Engineer: The target is an esterase/lipase/thioesterase family protein from Flavobacteriaceae.

Target sequence: MTITKHIILEEKHKKPIVTDVFYTNNNTPKPVIIFCHGYKGFKDWGAWDLMAEAFASAGYFFIKFNFSHNGGTVEQPIDFPDLEAFGNNNYTKELDDLEAVIDWIYKSSEFENNLDKTNINLIGHSEVVAL

Starting minibinder: GFFFKPLRRSEDDSEDDRIIALTTPNGTDAFIFRDQEDRSTIPALLIDEDEKVETYYFSSVKEAKKFVREYN

Predicted starting complex, target first:
Amino acid sequence: MTITKHIILEEKHKKPIVTDVFYTNNNTPKPVIIFCHGYKGFKDWGAWDLMAEAFASAGYFFIKFNFSHNGGTVEQPIDFPDLEAFGNNNYTKELDDLEAVIDWIYKSSEFENNLDKTNINLIGHSEVVAL
Amino acid sequence: GFFFKPLRRSEDDSEDDRIIALTTPNGTDAFIFRDQEDRSTIPALLIDEDEKVETYYFSSVKEAKKFVREYN
């Protein structure tokens, strides 16, 4: 299983999107899962790495990321060191972040042989309001 | 809980989803992966968001769904 953590997506947004990918590196185009953490969450919380491993083992190219304004930073992607960003988050910013992840999938040369960009699926965790 | 939403898929896909998201009677989240090369080996995940993910294998989607619906 191939795991690449801490991929930095730097788009037109003010804050970067920190991203992990989990997949079997077998040069087979696989359906893509984009996982969105919930409110007051982050990509490295709880069982999310175990979930990513399970989906990758089931034949998926699994992507999980921190929303740009979830309160984490590149230097500390866990917890909420940037409370100003956390407080300025909104639904529009989260939709823009998701669009950036999707655009990144479409432009990827590194992973293009292991993902099927015509088969993209969203999983969201709705622990509290926001999704 | 989790929700699942296809963002892009082929127009010739079947009406059934490739991934089935359910919950057990006591609220445990589960996923069943129906689109496997070996259709006699269907994985089902049970997810405890705090601590663990358990994988069980079934001979059919029907058996996997039954297990999830009866899980305590």

Analyst: Every structure and binding effect here is a prediction, and none of these binders has been made or assayed.

Engineer: With the starting design as the reference, what does I47Y do in the binder's fourth strand?

Analyst: It is predicted to bind worse. Binder Ile47 rests against target Met51. Tyrosine keeps that contact, reaches target Ala47 and hydrogen-bonds to Trp48, but binder Phe2 and Glu49 lose contacts around the same patch. The larger ring may displace its neighbors, so isoleucine stays.

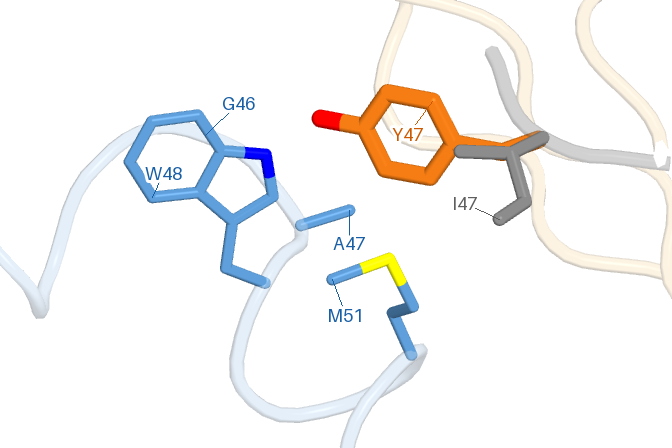
I47Y beside target Ala47, Trp48 and Met51, with the old side chain in gray, the new one in orange and target residues in blue. Dashes in these pictures mark polar contacts in a single prediction; the description keeps to bonds found in a majority of the models.

Engineer: What about F3L, in the first strand?

Analyst: Predicted binding is about the same. Leucine gives up the phenylalanine's side-chain contacts with target Leu122 and Gly124 but keeps the backbone hydrogen bond to Gly124. That suggests strand pairing matters more here than the ring. The reference keeps Phe3.

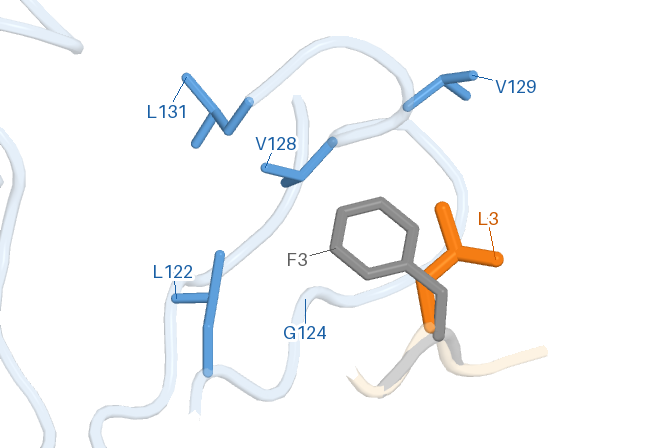
F3L with target Leu122 and Gly124.

Engineer: And R8T, further along that strand?

Analyst: It is computed to be neutral. Binder Arg8 hydrogen-bonds to target Tyr106, lies against Tyr106 and Thr118, and pairs with the Ile120 backbone. Threonine keeps the pairing and trades Tyr106 for hydrogen bonds and packing at Thr118 and Ile120. The exchange seems even, and it is not adopted.

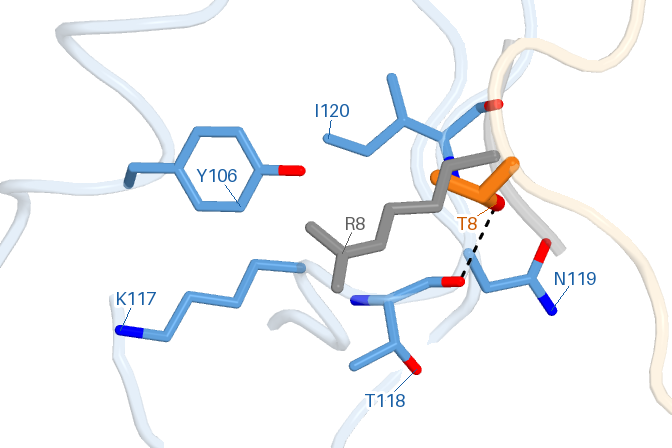
R8T with target Tyr106, Thr118 and Ile120.

Engineer: How does the loop substitution I19F fare?

Analyst: It makes little predicted difference. Binder Ile19 touches target Tyr60, and phenylalanine extends to Phe55 and Ile123 as well. Meanwhile, binder Gln36 loses its hydrogen bond to target Ala58, and binder Glu49 loses its packing against target Trp45 and Trp48. Gains and losses may cancel, and Ile19 remains.

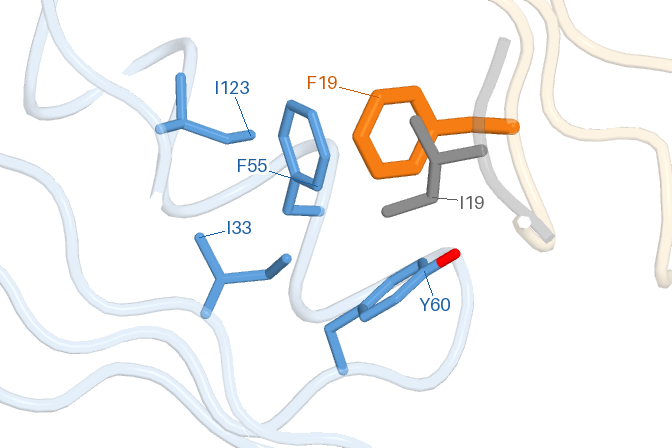
I19F with target Phe55, Tyr60 and Ile123.

Engineer: What happens with F2L?

Analyst: This variant is predicted to bind better and becomes the reference. Binder Phe2 sits among target Phe35, Trp48, Met51, Ile123 and His125, while leucine touches only Trp48, Ile123 and His125. A smaller, more flexible hydrophobic side chain might fit more comfortably, but the contacts alone do not explain the gain.

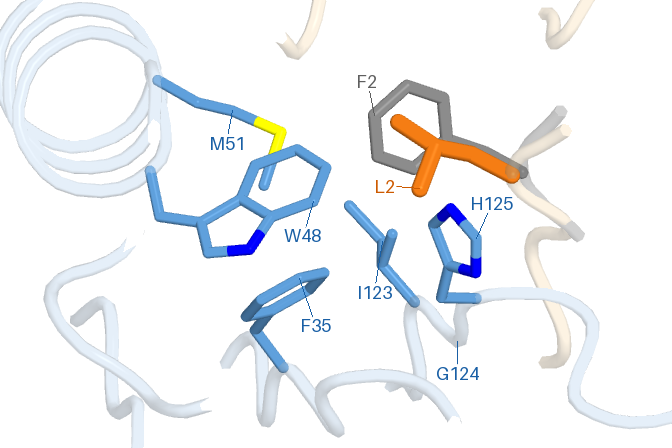
F2L among target Phe35, Trp48, Met51, Ile123 and His125.

Engineer: What does the same swap do in the third strand, as F31L?

Analyst: There it is computed to be strongly unfavorable. Binder Phe31 spans target Phe55 and Ile123, whereas leucine reaches only Phe55. Backbone hydrogen bonds from binder Ser10 to target Thr118 and from binder Glu49 to target Ala47 also disappear. The ring probably fills a hydrophobic space that helps seat the whole binder, and it is retained.

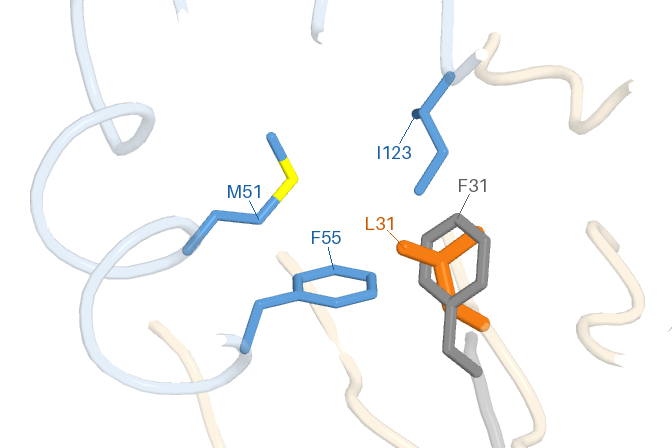
F31L with target Met51, Phe55 and Ile123.

Engineer: Back at position 8, how does R8A compare?

Analyst: Predicted binding hardly moves. Alanine loses the arginine's hydrogen bond to target Tyr106, keeps the backbone pairing with Ile120 and adds a side-chain contact there. As with threonine, the Tyr106 bond looks dispensable. The reference is unchanged.

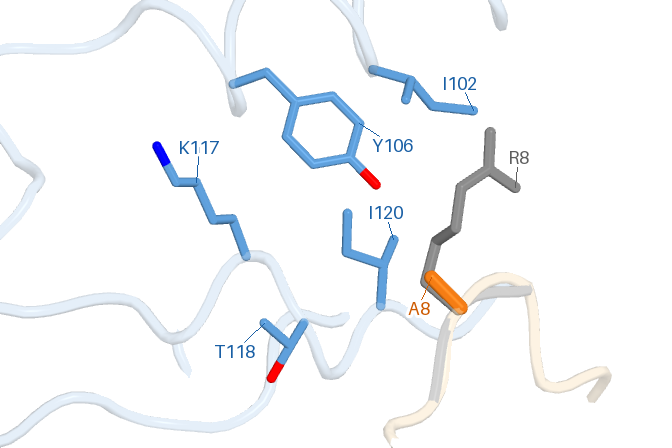
R8A with target Tyr106, Thr118 and Ile120.

Engineer: What is the effect of L45P in the fourth strand?

Analyst: The variant is predicted to bind far worse and is dropped. Binder Leu45 lies against Ala54 and Phe55 on a target helix. With proline, the complex has no reliable predicted arrangement, so new contacts cannot be read. Proline lacks leucine's reach and a backbone NH, so both the packing and the strand could suffer.

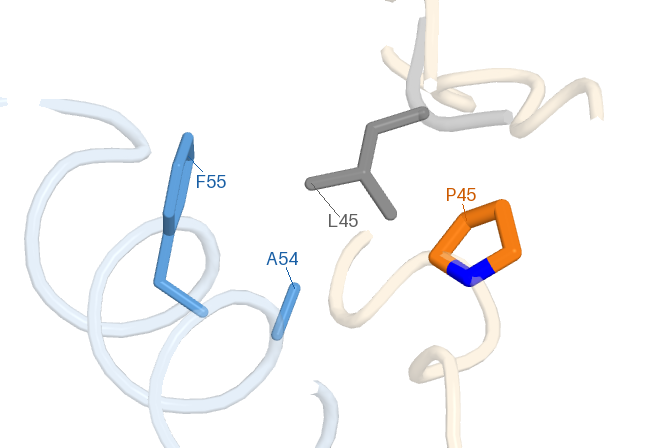
L45P overlaid on the reference pose, with target Ala54 and Phe55.

Engineer: What does R8V give?

Analyst: Valine is computed to be favorable and enters the reference. It gives up the arginine's bond to target Tyr106, keeps the Ile120 backbone pairing and nestles against Thr118 and Ile120. Binder Arg9 also gains a hydrogen bond to target Asn119. Valine's branched, nonpolar side chain suits a strand, and may work here because it offers more surface than alanine without threonine's polar hydroxyl.

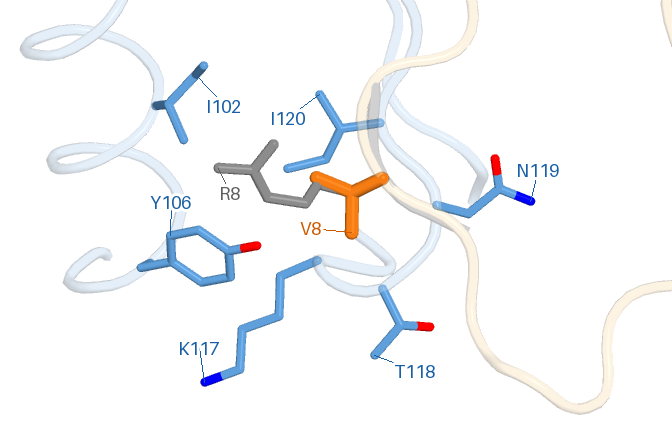
R8V with target Tyr106, Thr118, Asn119 and Ile120.

Engineer: How about V53L, in the fifth strand?

Analyst: Binding is predicted to be worse, so valine stays. Binder Val53 touches target Leu50 and Met51, and leucine keeps both while adding Ala54. The contacts do not account for the loss, though leucine's weaker preference for strands could contribute.

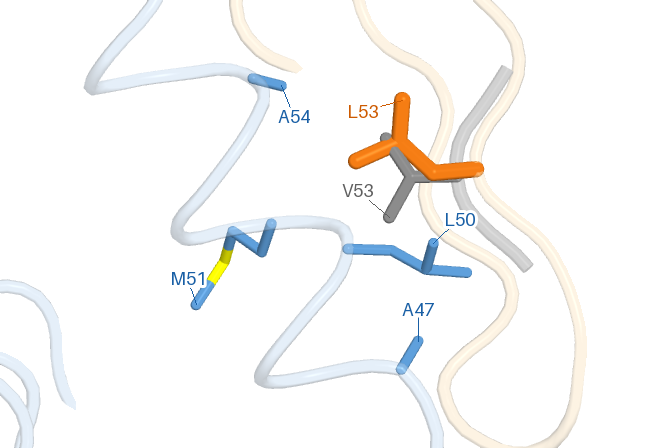
V53L with target Leu50, Met51 and Ala54.

Engineer: The next step combines L2G and E49S. What comes of it?

Analyst: Together they are computed to be very unfavorable, and neither is kept. In the reference, binder Leu2 and Glu49 both meet target Trp48 and His125, with Glu49 also touching Trp45 and bonding to the Ala47 backbone. The variant cannot be placed on the target with any certainty. Shortening both side chains plausibly empties this aromatic patch, but their separate effects are unknown.

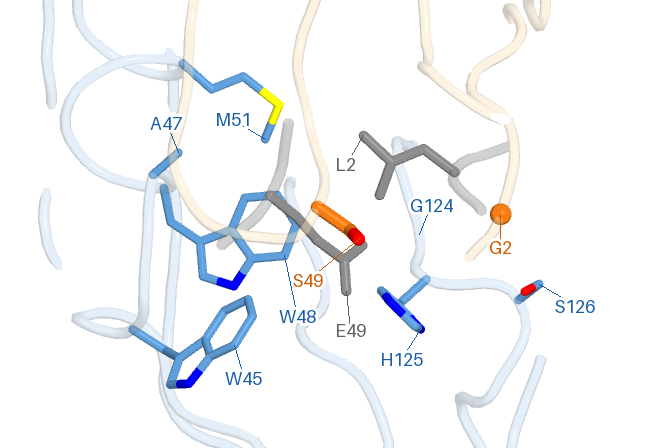
L2G and E49S overlaid on the reference pose, with target Trp45, Ala47, Trp48 and His125.

Engineer: And K5V together with D35N?

Analyst: The pair is predicted to bind better, and both are carried forward. Binder Lys5 only pairs with the backbone of target Leu122, while valine also touches its side chain. Binder Asp35 has no persistent partner, but the uncharged asparagine settles against target Ala58. Nearby, binder Arg34 gains a backbone hydrogen bond to target Tyr60, although binder Gly1 loses one to target Ser126. Either substitution, or both, could be responsible.

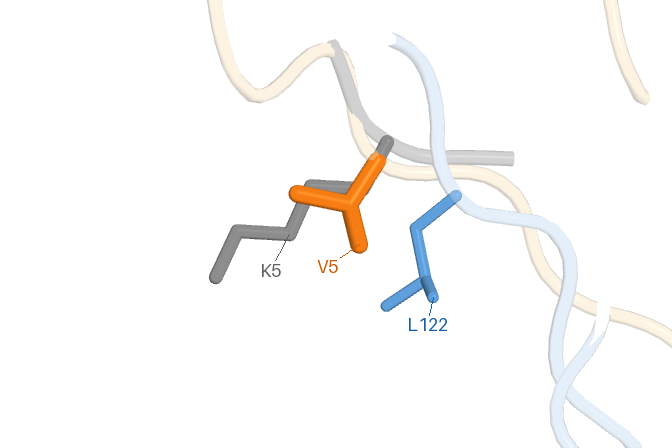
K5V with target Leu122.

Engineer: What follows from R34K in that binder loop?

Analyst: It is predicted to bind much worse, despite keeping the charge. Lysine makes no lasting contact, and the backbone hydrogen bond from Arg34 to target Tyr60 is gone. Binder Asn35 and Gln36 also slip away from target Ala58 and Pro31, respectively. Since the lost bond involves the backbone, arginine may act by holding the loop in shape. It stays.

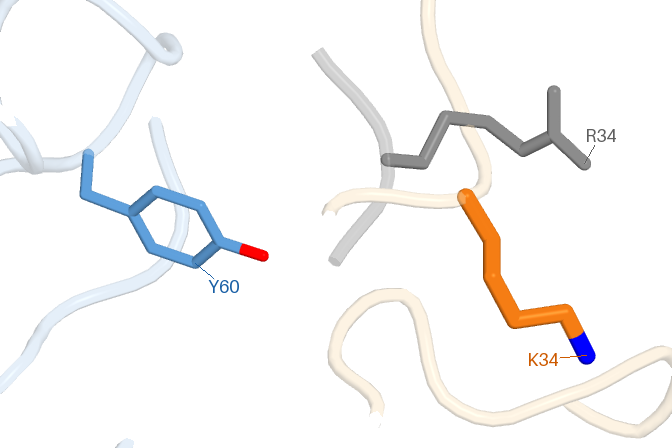
R34K with target Tyr60.

Engineer: How do F33Y and E37A do as a pair?

Analyst: Their combined effect is computed to be about neutral. Binder Tyr33 covers target Phe55, Ala58 and Tyr60 just as phenylalanine does, so the hydroxyl brings no new partner. Binder Ala37 trades the glutamate's contact with target Gly59 for a backbone hydrogen bond to Ala58. Neither is adopted.

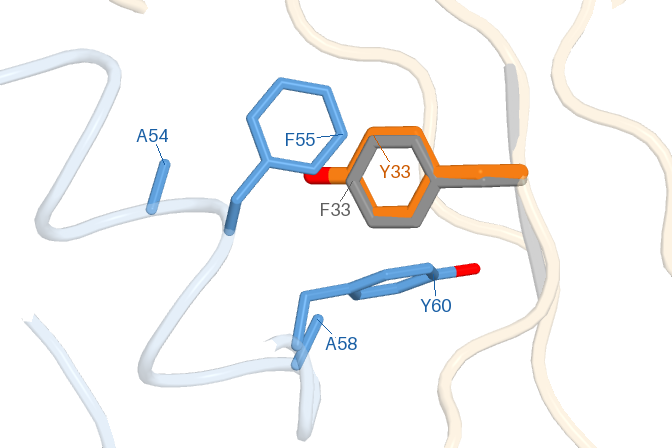
F33Y with target Phe55, Ala58 and Tyr60.

Engineer: What about E51Q in the fifth strand?

Analyst: The prediction is essentially unchanged. Glutamate and glutamine at this binder position both touch target Gly46, which suggests the charge contributes little. The reference keeps Glu51.

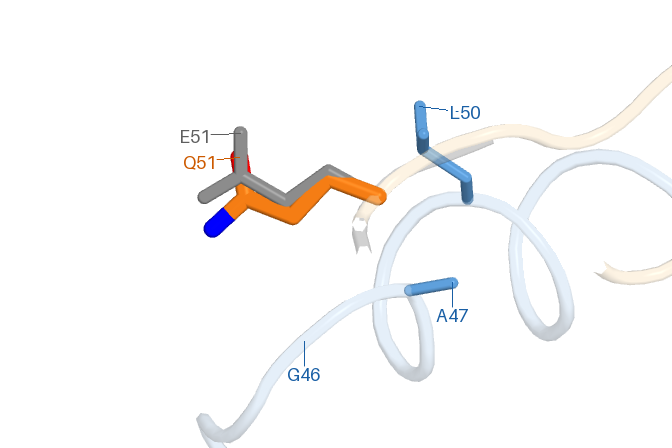
E51Q with target Gly46, Ala47 and Leu50.

Engineer: Returning to position 45, what does L45S do?

Analyst: Serine is computed to be highly unfavorable and is set aside. Binder Leu45 covers target Ala54 and Phe55, while the variant yields no trustworthy pose. Serine has a normal backbone NH, so proline's backbone cannot be the whole explanation at this position. Lost hydrophobic packing would fit both results.

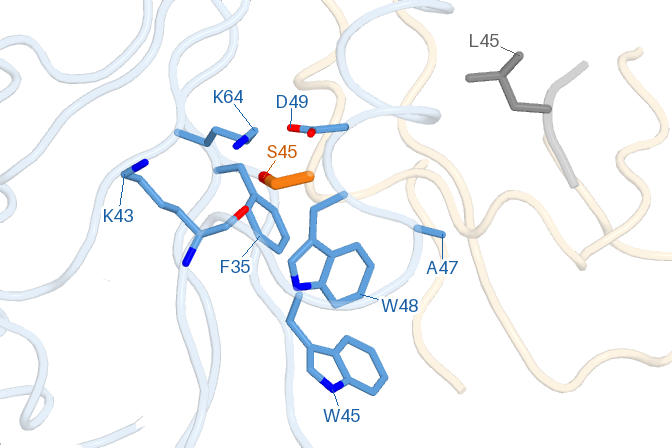
L45S overlaid on the reference pose, with target Phe35, Trp45, Ala47 and Trp48.

Engineer: And L45N?

Analyst: It too is predicted to bind far worse, with the binder's placement again uncertain. Asparagine is closer to leucine in size, but its polar amide is a poor partner for target Ala54 and Phe55. The site appears to need both bulk and nonpolar character, so Leu45 remains.

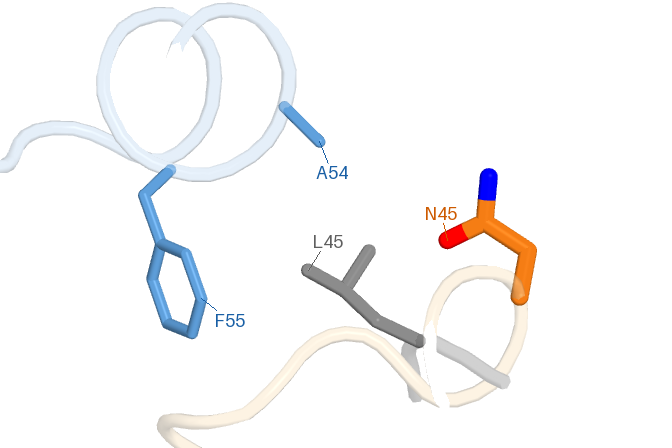
L45N with target Ala54 and Phe55.

Engineer: What does V5L change?

Analyst: Predicted binding stays about level. Like binder Val5, leucine pairs with the backbone of target Leu122 and touches its side chain. The extra carbon finds no new partner, and valine is kept.

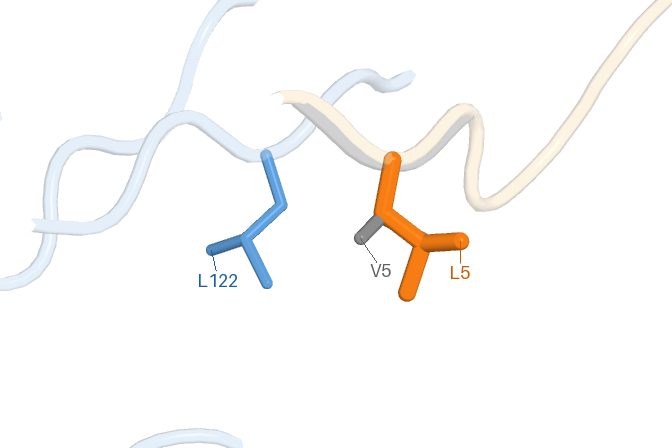
V5L with target Leu122.

Engineer: Which design comes out best overall?

Analyst: The one carrying F2L, K5V, R8V and D35N, which is predicted to bind far better than the start and has a confidently modelled interface.

Final sequence: GLFFVPLVRSEDDSEDDRIIALTTPNGTDAFIFRNQEDRSTIPALLIDEDEKVETYYFSSVKEAKKFVREYN

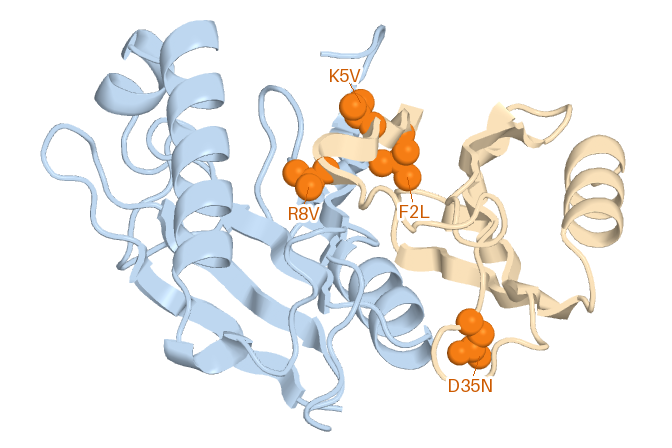
The final complex, with the target in pale blue, the binder in pale orange and side chains that differ from the start as orange spheres.

Engineer: So what does this target want from a binder?

Analyst: The predictions favor a first strand that pairs along the target backbone from Ile120 to Ser126. On that binder strand, they prefer leucine to phenylalanine at position 2 and valine at position 8. Valine and leucine serve equally at position 5, against target Leu122.

They also favor well-fitted hydrophobic cover for the target helix. Binder Phe31 bridges target Phe55 and Ile123, binder Leu45 covers target Ala54 and Phe55, and binder Ile47 and Val53 meet target Met51. At the edges, binder Glu49 lies against target Trp48 and His125, while the binder loop with an aromatic residue at 33, Arg34 and Asn35 follows target Ala58 to Tyr60.

The models disfavor proline or small polar residues at binder position 45, leucine at 31, lysine at 34, and trimming positions 2 and 49 together. Tyrosine at 47 and leucine at 53 reach more of the target yet are predicted to bind worse, so fit appears to matter more than added bulk.